Substitutions in a minibinder against ubiquitin conjugating enzyme E2 A

The starting design is a 68-residue minibinder that lays its first strand alongside a strand of its target, ubiquitin conjugating enzyme E2 A, and rests its helix on the adjoining surface. All structures and binding effects here are computed and would need to be confirmed by experiment.

Target sequence: MLQLETVQPRTRVGIERTFKLTIEFTEEYPNKPPTVRFVSKMFHPNVYADGSICLDILQNRWSPTYDVSSILTSIQSLLDEPNPNSPANSQAAQLYQENKREYEKRVSAIVEQSWRDC

Starting binder sequence: QKYEVLEELREITRELRENKMRAKMTIELQINPDGSLVIKVEIEISDKDKDDGSWKKRVFTIYILPKR

A model of the two together, with the target as the first chain:
């Protein structure tokens, strides 16, 4: 499954992707997780349409020992390896499981849109 | 050094924890073609010294190079 992404060089060397997200802390932090939301448009199985993220460490697996660095690392891992058991975007989740080529095409289109919308 | 930039993020998190402050962190993640990651962070923290709802603003950049 990952061979195409790891072996095949990207056709556009120099392509950059920028994600923008917000993290909101309340006085209950670190006893409760902060609220994390993508501002950038995302097409990802675990990201809701409003930008919120279906990620266990932001929900029932939160630990007061986690910091922002832990959160960002987990989000980066989630972006690279979607969790099929936490679908937040059913179209993205279905494509990821059933048609990886179309999934990657849709992700690339979103990336190119973010480039052009600068 | 990239490790020192990450430690600054941890220090800010520690300040939030110790002072029970409200904060809004806006993070821009830039993935470069070489796989390196740039994190630009803007933080608005409630200013406890001013009880008028004002916010302190800090901006810093975290640069992370994937090495292998």
């Amino acid at each position: 499954m990952l061979q195409l992404e790891t072996v095949q060089p990207r056709t556009r060397v120099g392509i950059e992707r920028t994600f923008k997200l917000t993290i909101e802390f309340t006085e209950e932090y670190p006893n409760k997780p902060p609220t994390v939301r993508f501002v950038s448009k995302m097409f990802h199985p675990n990201v809701y349409a409003d930008g919120s993220i279906c990620l266990d460490i932001l929900q029932n697996r939160w630990s007061p020992t986690y910091d922002v660095s832990s959160i960002l690392t987990s989000i980066q891992s989630l972006l690279d390896e979607p969790n099929p058991n936490s679908p937040a975007n059913s179209q993205a989740a279905q494509l990821y499981q059933e048609n990886k080529r179309e999934y990657e095409k849709r992700v690339s289109a979103i990336v190119e849109q973010s480039w052009r919308d600068c | 050094q990239k490790y020192e930039v990450l430690e600054e993020l941890r220090e800010i998190t520690r300040e939030l924890r110790e002072n029970k402050m409200r904060a809004k962190m806006t993070i821009e993640l830039q993935i470069n073609p070489d796989g390196s990651l740039v994190i630009k962070v803007e933080i608005e923290i409630s200013d406890k010294d001013k009880d008028d709802g004002s916010w302190k603003k800090r901006v810093f950049t975290i640069y992370i190079l994937p090495k292998r």

Binder Ala23, Met25, Ile27, Leu29 and Ile31 form backbone hydrogen bonds with target Phe25, Ile23, Leu21, Phe19 and Arg17, respectively. The helix meets target Phe25, Tyr29, Pro30, Asp67 and Val68. Substitutions are always in the binder, and each variant is compared with its parent, the best design up to that point.

1. Leu9 to Val, Arg10 to Leu, Asn32 to Tyr and Ile39 to Val are combined. Leu9 touches target Val68, Arg10 forms a salt bridge with target Asp67, Asn32 grazes target Ile15 and Glu16, and Ile39 lies off the interface. Predicted affinity is about the same, and the parent stays. The pose shifts and Tyr32 settles against target Gly14 and Ile15, perhaps offsetting the lost Val68 contact and salt bridge.

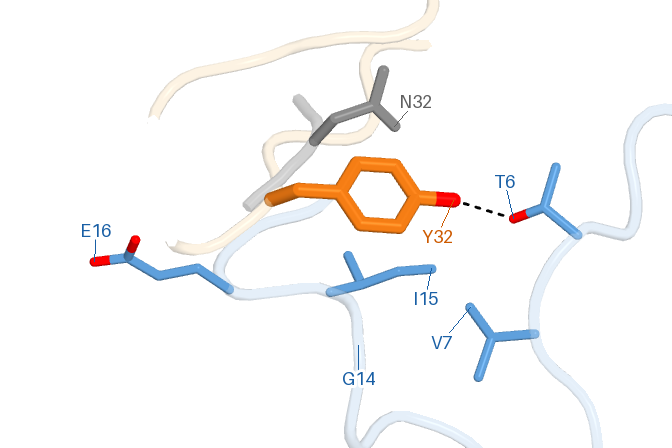
Asn32 to Tyr near target Gly14, Ile15 and Glu16, with the old side chain gray, the new one orange and target residues blue. Throughout, dashed lines are the polar contacts of just the one model drawn; the text follows the consensus of the predictions, so the two can differ.

2. Ile31 to Val is paired with Arg68 to Gln. Ile31 leans on target Phe19, while Arg68 has no lasting contact. The pair is predicted to be harmless but is not kept. Val31 loses the Phe19 contact yet retains the backbone bond to target Arg17, which may matter more.

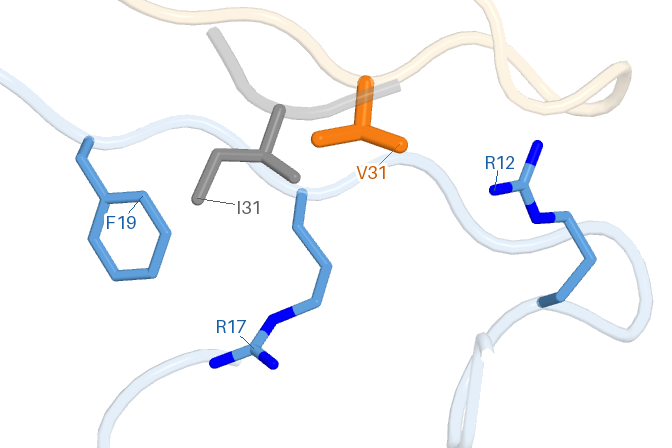
Ile31 to Val beside target Arg12, Arg17 and Phe19.

3. This variant carries Leu9 to Ile, Lys20 to Tyr, Ala23 to Ser and Lys24 to Tyr. On the target, Leu9 meets Val68, Lys20 brushes Glu27, Ala23 rests on Phe25, and Lys24 lies across Thr22 and Glu24. Predicted affinity is far lower. No reliable pose emerges. Disturbed strand packing at binder positions 23 and 24 is plausible, but no single substitution can be blamed.

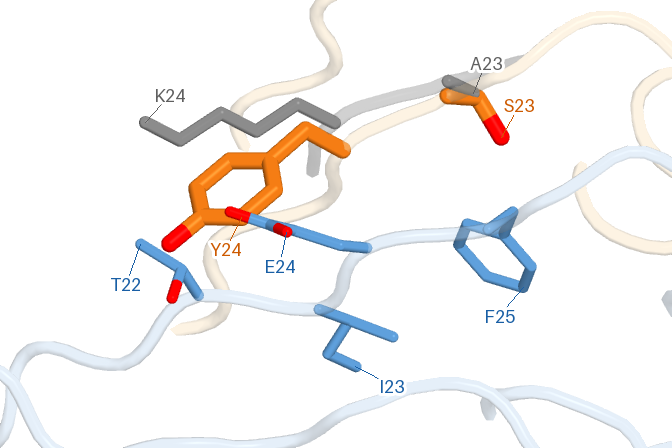
Lys24 to Tyr and Ala23 to Ser, laid onto the parent's pose, with target Thr22 through Phe25.

4. The substitutions are Leu16 to Val, Glu28 to Val, Leu29 to Trp and Ile31 to Tyr. Leu16 contacts target Phe25 and Tyr29, Glu28 meets target Thr18, and the other two touch target Phe19. Predicted affinity hardly moves, so the parent remains. Trp29 additionally reaches target Leu72 and Gln76, and Tyr31 lies on target Arg17, possibly balancing reduced contact at binder positions 16 and 28.

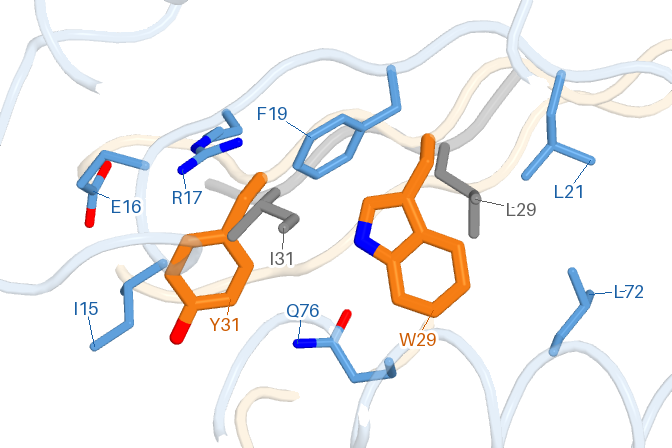
Ile31 to Tyr and Leu29 to Trp with target Arg17, Phe19, Leu72 and Gln76.

5. Phe60 to Tyr alters a third-strand residue with no stable target contact. It is predicted to be harmless and is not adopted. Tyr60 also stays off the interface, which probably explains the indifference, although binder Leu16 loses touch with target Tyr29.

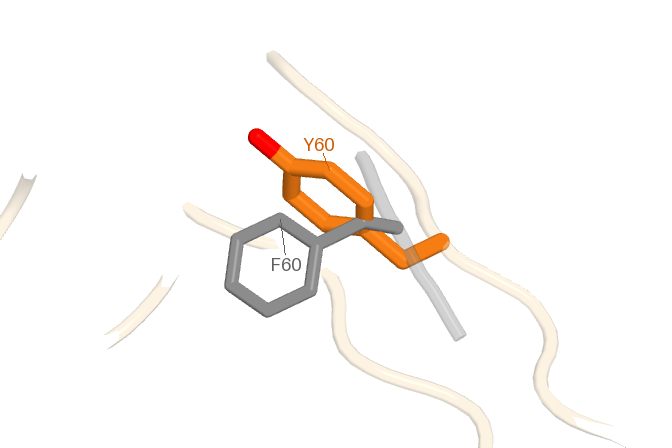
Phe60 to Tyr, with no target residue near enough to draw.

6. Leu29 to Ile comes with Asn32 to Leu, Pro66 to Leu and Arg68 to Gln. Leu29 sits on target Phe19, Asn32 skims target Ile15 and Glu16, and the others make no steady contact. Predicted affinity is higher, and this variant becomes the parent. Ile29 keeps the same contacts, and the other new residues have none that persist. A beta-branched isoleucine may steady the pairing strand, but the contacts do not explain the gain.

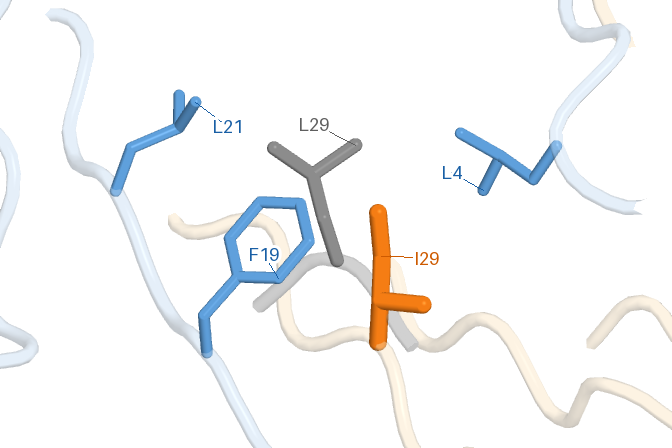
Leu29 to Ile among target Leu4, Phe19 and Leu21.

7. Gln30 to His, Ile31 to Ser, Leu32 to Asp and Lys67 to Asn are made together. In the new parent, Gln30 touches target Thr18, Ile31 lies on target Arg17, Leu32 is free, and Lys67 grazes target Glu5. With predicted affinity essentially unchanged, the parent stands. His30 hydrogen-bonds to target Glu16 and Thr18, a gain perhaps cancelled by lost packing at Ser31 and repulsion between Asp32 and target Glu16.

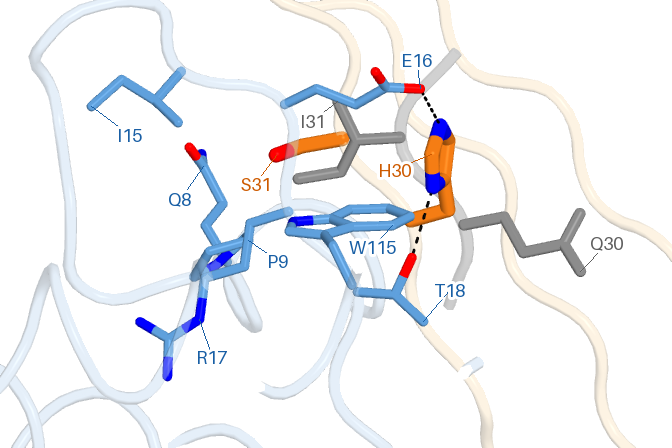
Ile31 to Ser and Gln30 to His near target Glu16, Arg17 and Thr18.

8. Lys24 to Glu accompanies Met25 to Trp. Lys24 spans target Thr22 and Glu24, and Met25 nestles among target Ile23, Phe25 and Val68. The pair is predicted to be very harmful. The binder cannot be placed with confidence. Its new glutamate may repel target Glu24, the tryptophan may be too bulky for the methionine's site, or both.

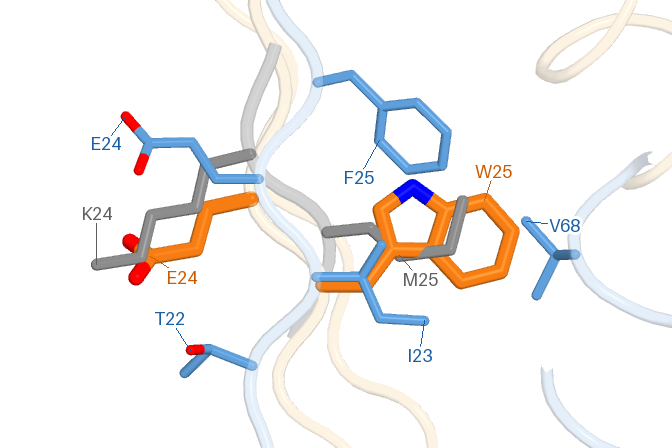
Met25 to Trp and Lys24 to Glu with target Ile23, Glu24, Phe25 and Val68.

9. Pro33 to Lys changes a loop residue that has no steady target contact in the parent. The substitution is predicted to be helpful and is carried forward. Lys33 forms a backbone hydrogen bond with target Gly14 and lies against both Gly14 and Glu16. Replacing proline frees the backbone and supplies an amide hydrogen, either of which could help extend the pairing.

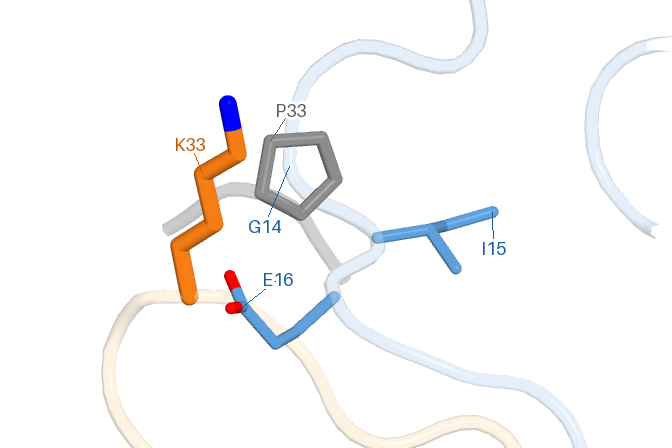
Pro33 to Lys by target Gly14, Ile15 and Glu16, with the old binder laid onto the new pose.

10. Glu28 to Asp and Gln30 to Asn shorten side chains that touch target Thr18 and Ile15, respectively. Predicted affinity is similar, and neither is retained. Asp28 only brushes target Phe19 and Lys20 while Asn30 takes over the Thr18 contact, suggesting a roughly even exchange.

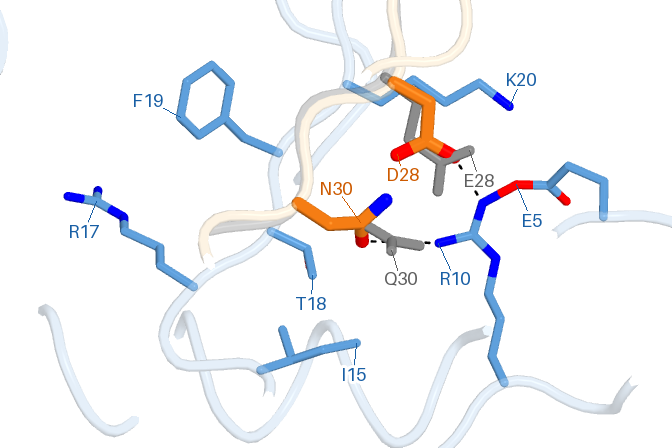
Gln30 to Asn and Glu28 to Asp near target Ile15, Thr18, Phe19 and Lys20.

11. This variant combines Arg17 to Thr, Arg22 to Met, Met25 to Tyr and Leu32 to Glu. Binder Arg17 hydrogen-bonds to target Tyr29 and the backbone of Pro64 and Tyr66, and Arg22 forms a salt bridge with target Glu27. Met25 occupies its hydrophobic site, and Leu32 now touches target Ile15. Predicted affinity is much lower. The pose shifts, both arginines' polar bonds vanish, and Tyr25 no longer packs against target Ile23. These losses probably outweigh the gains, which include a salt bridge from Glu32 to target Arg10.

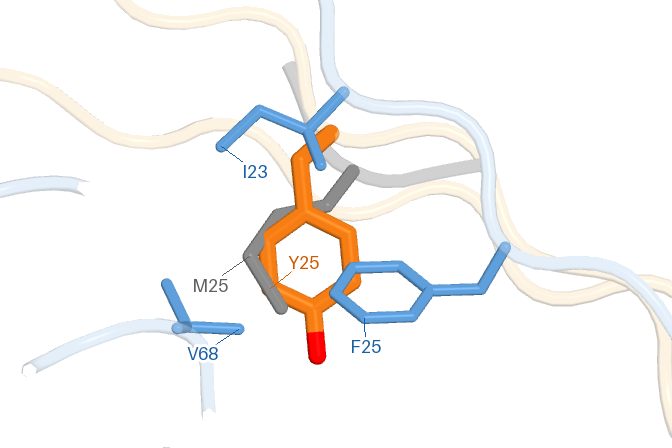
Met25 to Tyr with target Ile23, Phe25 and Val68.

12. Leu9 to Lys, Arg17 to Lys, Ala23 to Lys and Lys24 to Tyr are introduced. Leu9 now lacks steady contact, Arg17 bonds to target Tyr29, Pro64 and Tyr66, Ala23 rests on target Phe25, and Lys24 forms a salt bridge with target Glu24. The set is predicted to be strongly harmful. Without a dependable pose the cause is uncertain, but tyrosine cannot keep the salt bridge, and Lys23 may crowd target Phe25.

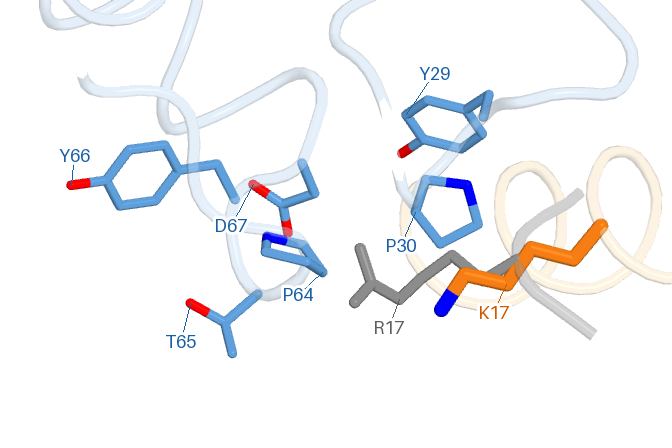
Arg17 to Lys near target Tyr29, Pro30, Pro64 and Tyr66.

13. Tyr3 to Glu is joined by Met21 to Ala. Tyr3 lies against target Leu72, while Met21 lightly touches target Phe25, Thr26 and Glu27. The variant has lower predicted affinity. Ala21 keeps the light contacts, but Glu3 leaves the target and binder Ile27 loses target Ile23. Reduced hydrophobic packing is a possible cause.

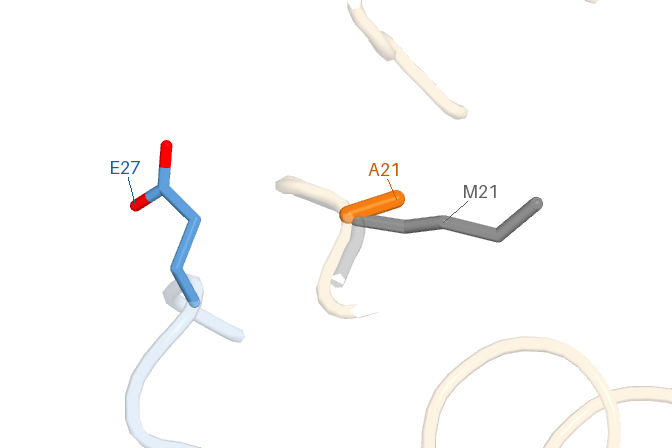
Met21 to Ala beside target Glu27.

14. Arg17 to Met and Leu32 to Met replace, respectively, the hydrogen-bond partner of target Tyr29, Pro64 and Tyr66 and a residue resting on target Ile15. Predicted affinity is lower. Met32 keeps its contact and adds target Gly14, whereas Met17 retains only target Pro30. The likelier cause is at position 17, since methionine cannot donate arginine's side-chain hydrogen bonds.

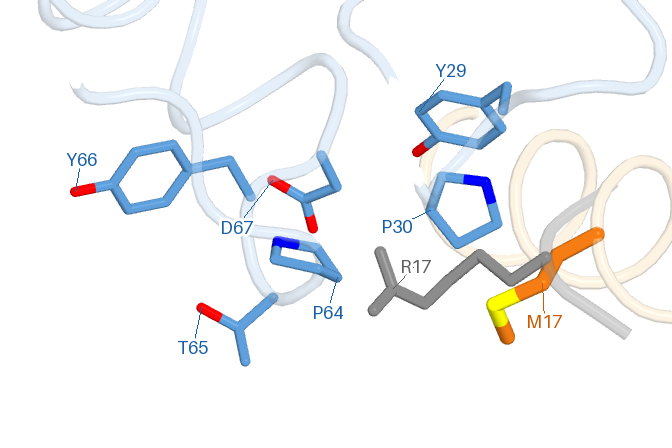
Arg17 to Met with target Tyr29, Pro30, Pro64 and Tyr66.

15. Val59 to Phe and Tyr63 to Asn alter third-strand residues without lasting target contacts. Together they are predicted to be helpful, and the variant becomes the parent. Neither new residue engages the target, so contacts offer no explanation, though an effect on the binder's own fold is possible.

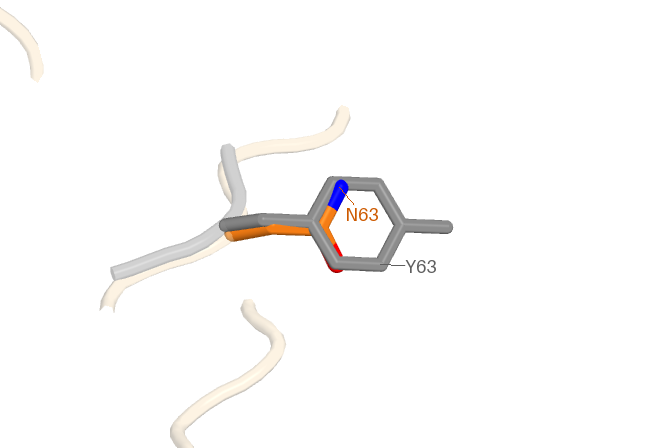
Tyr63 to Asn, with no target residue close enough to show.

16. Leu37 to Phe and Lys40 to Leu change second-strand residues that lie off the interface. The combination is predicted to be harmful. Leu40 grazes target Val7 and Pro9, Phe37 makes no steady contact, and contacts around target Thr18 rearrange. None of this clearly accounts for the decline.

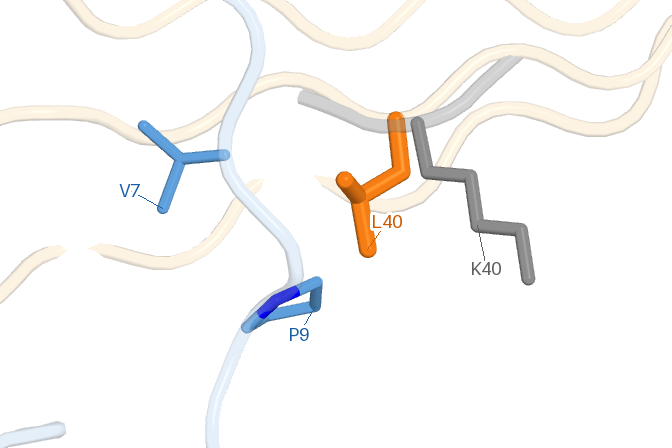
Lys40 to Leu near target Val7 and Pro9.

17. Leu16 to Pro, Met25 to Phe, Glu28 to Asp and Ile31 to Val are combined. On the target, Leu16 contacts Phe25 and Tyr29, Met25 contacts Ile23, Phe25 and Val68, Glu28 meets Thr18, and Ile31 meets Arg17. Predicted affinity is far lower. The new proline and phenylalanine each pack against target Phe25 alone. Proline may distort the helix and the rigid ring may fit poorly, whereas the other two substitutions were tolerated in earlier variants.

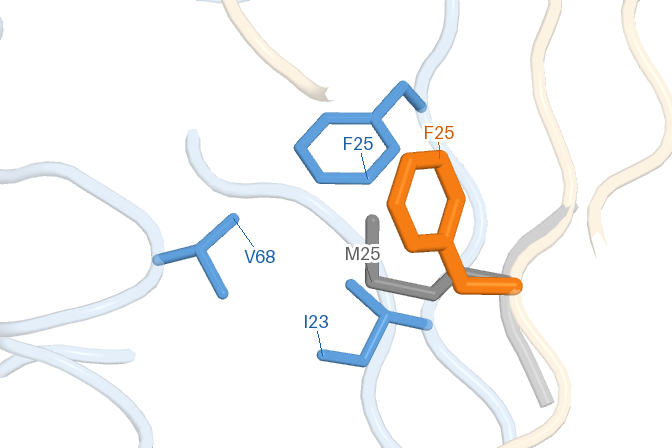
Met25 to Phe among target Ile23, Phe25 and Val68.

The best design is variant 15, with far higher predicted affinity than the start and a confidently modelled interface. It carries Leu29 to Ile, Asn32 to Leu, Pro33 to Lys, Val59 to Phe, Tyr63 to Asn, Pro66 to Leu and Arg68 to Gln.

Final binder sequence: QKYEVLEELREITRELRENKMRAKMTIEIQILKDGSLVIKVEIEISDKDKDDGSWKKRFFTINILLKQ

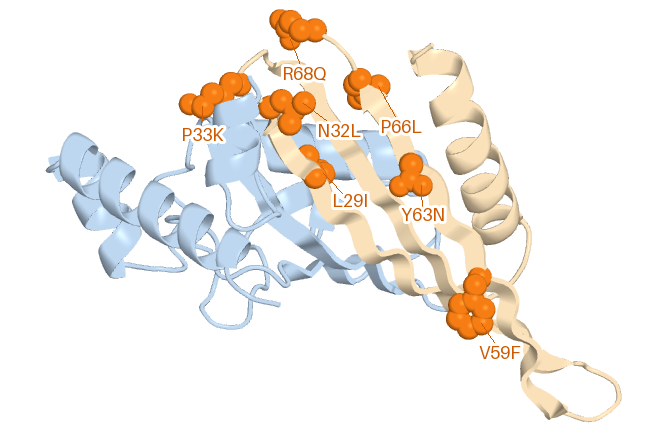
The final complex, with the target pale blue, the binder pale orange and side chains that differ from the start as orange spheres.

The predictions favor a binder whose residues 21 to 33 pair, backbone to backbone, with the target from Glu27 to Gly14. Along this stretch they favor a small Ala23, a flexible hydrophobic Met25, and hydrophobic residues at 27 and 29 over target Leu21 and Phe19. Positive Arg22 and Lys24 complement target Glu27 and Glu24, and lysine in place of proline at 33 is the only gain traced to a single substitution. On the helix, the predictions favor Leu16 against target Phe25 and Tyr29, and Arg17 for its hydrogen bonds to target Tyr29, Pro64 and Tyr66. Binder positions 28 to 32 tolerate varied side chains.

The predictions disfavor aromatic rings at binder position 25, replacement of Arg17, Ala23 or Lys24, and proline at 16, although each of these cautions is inferred from variants with more than one substitution.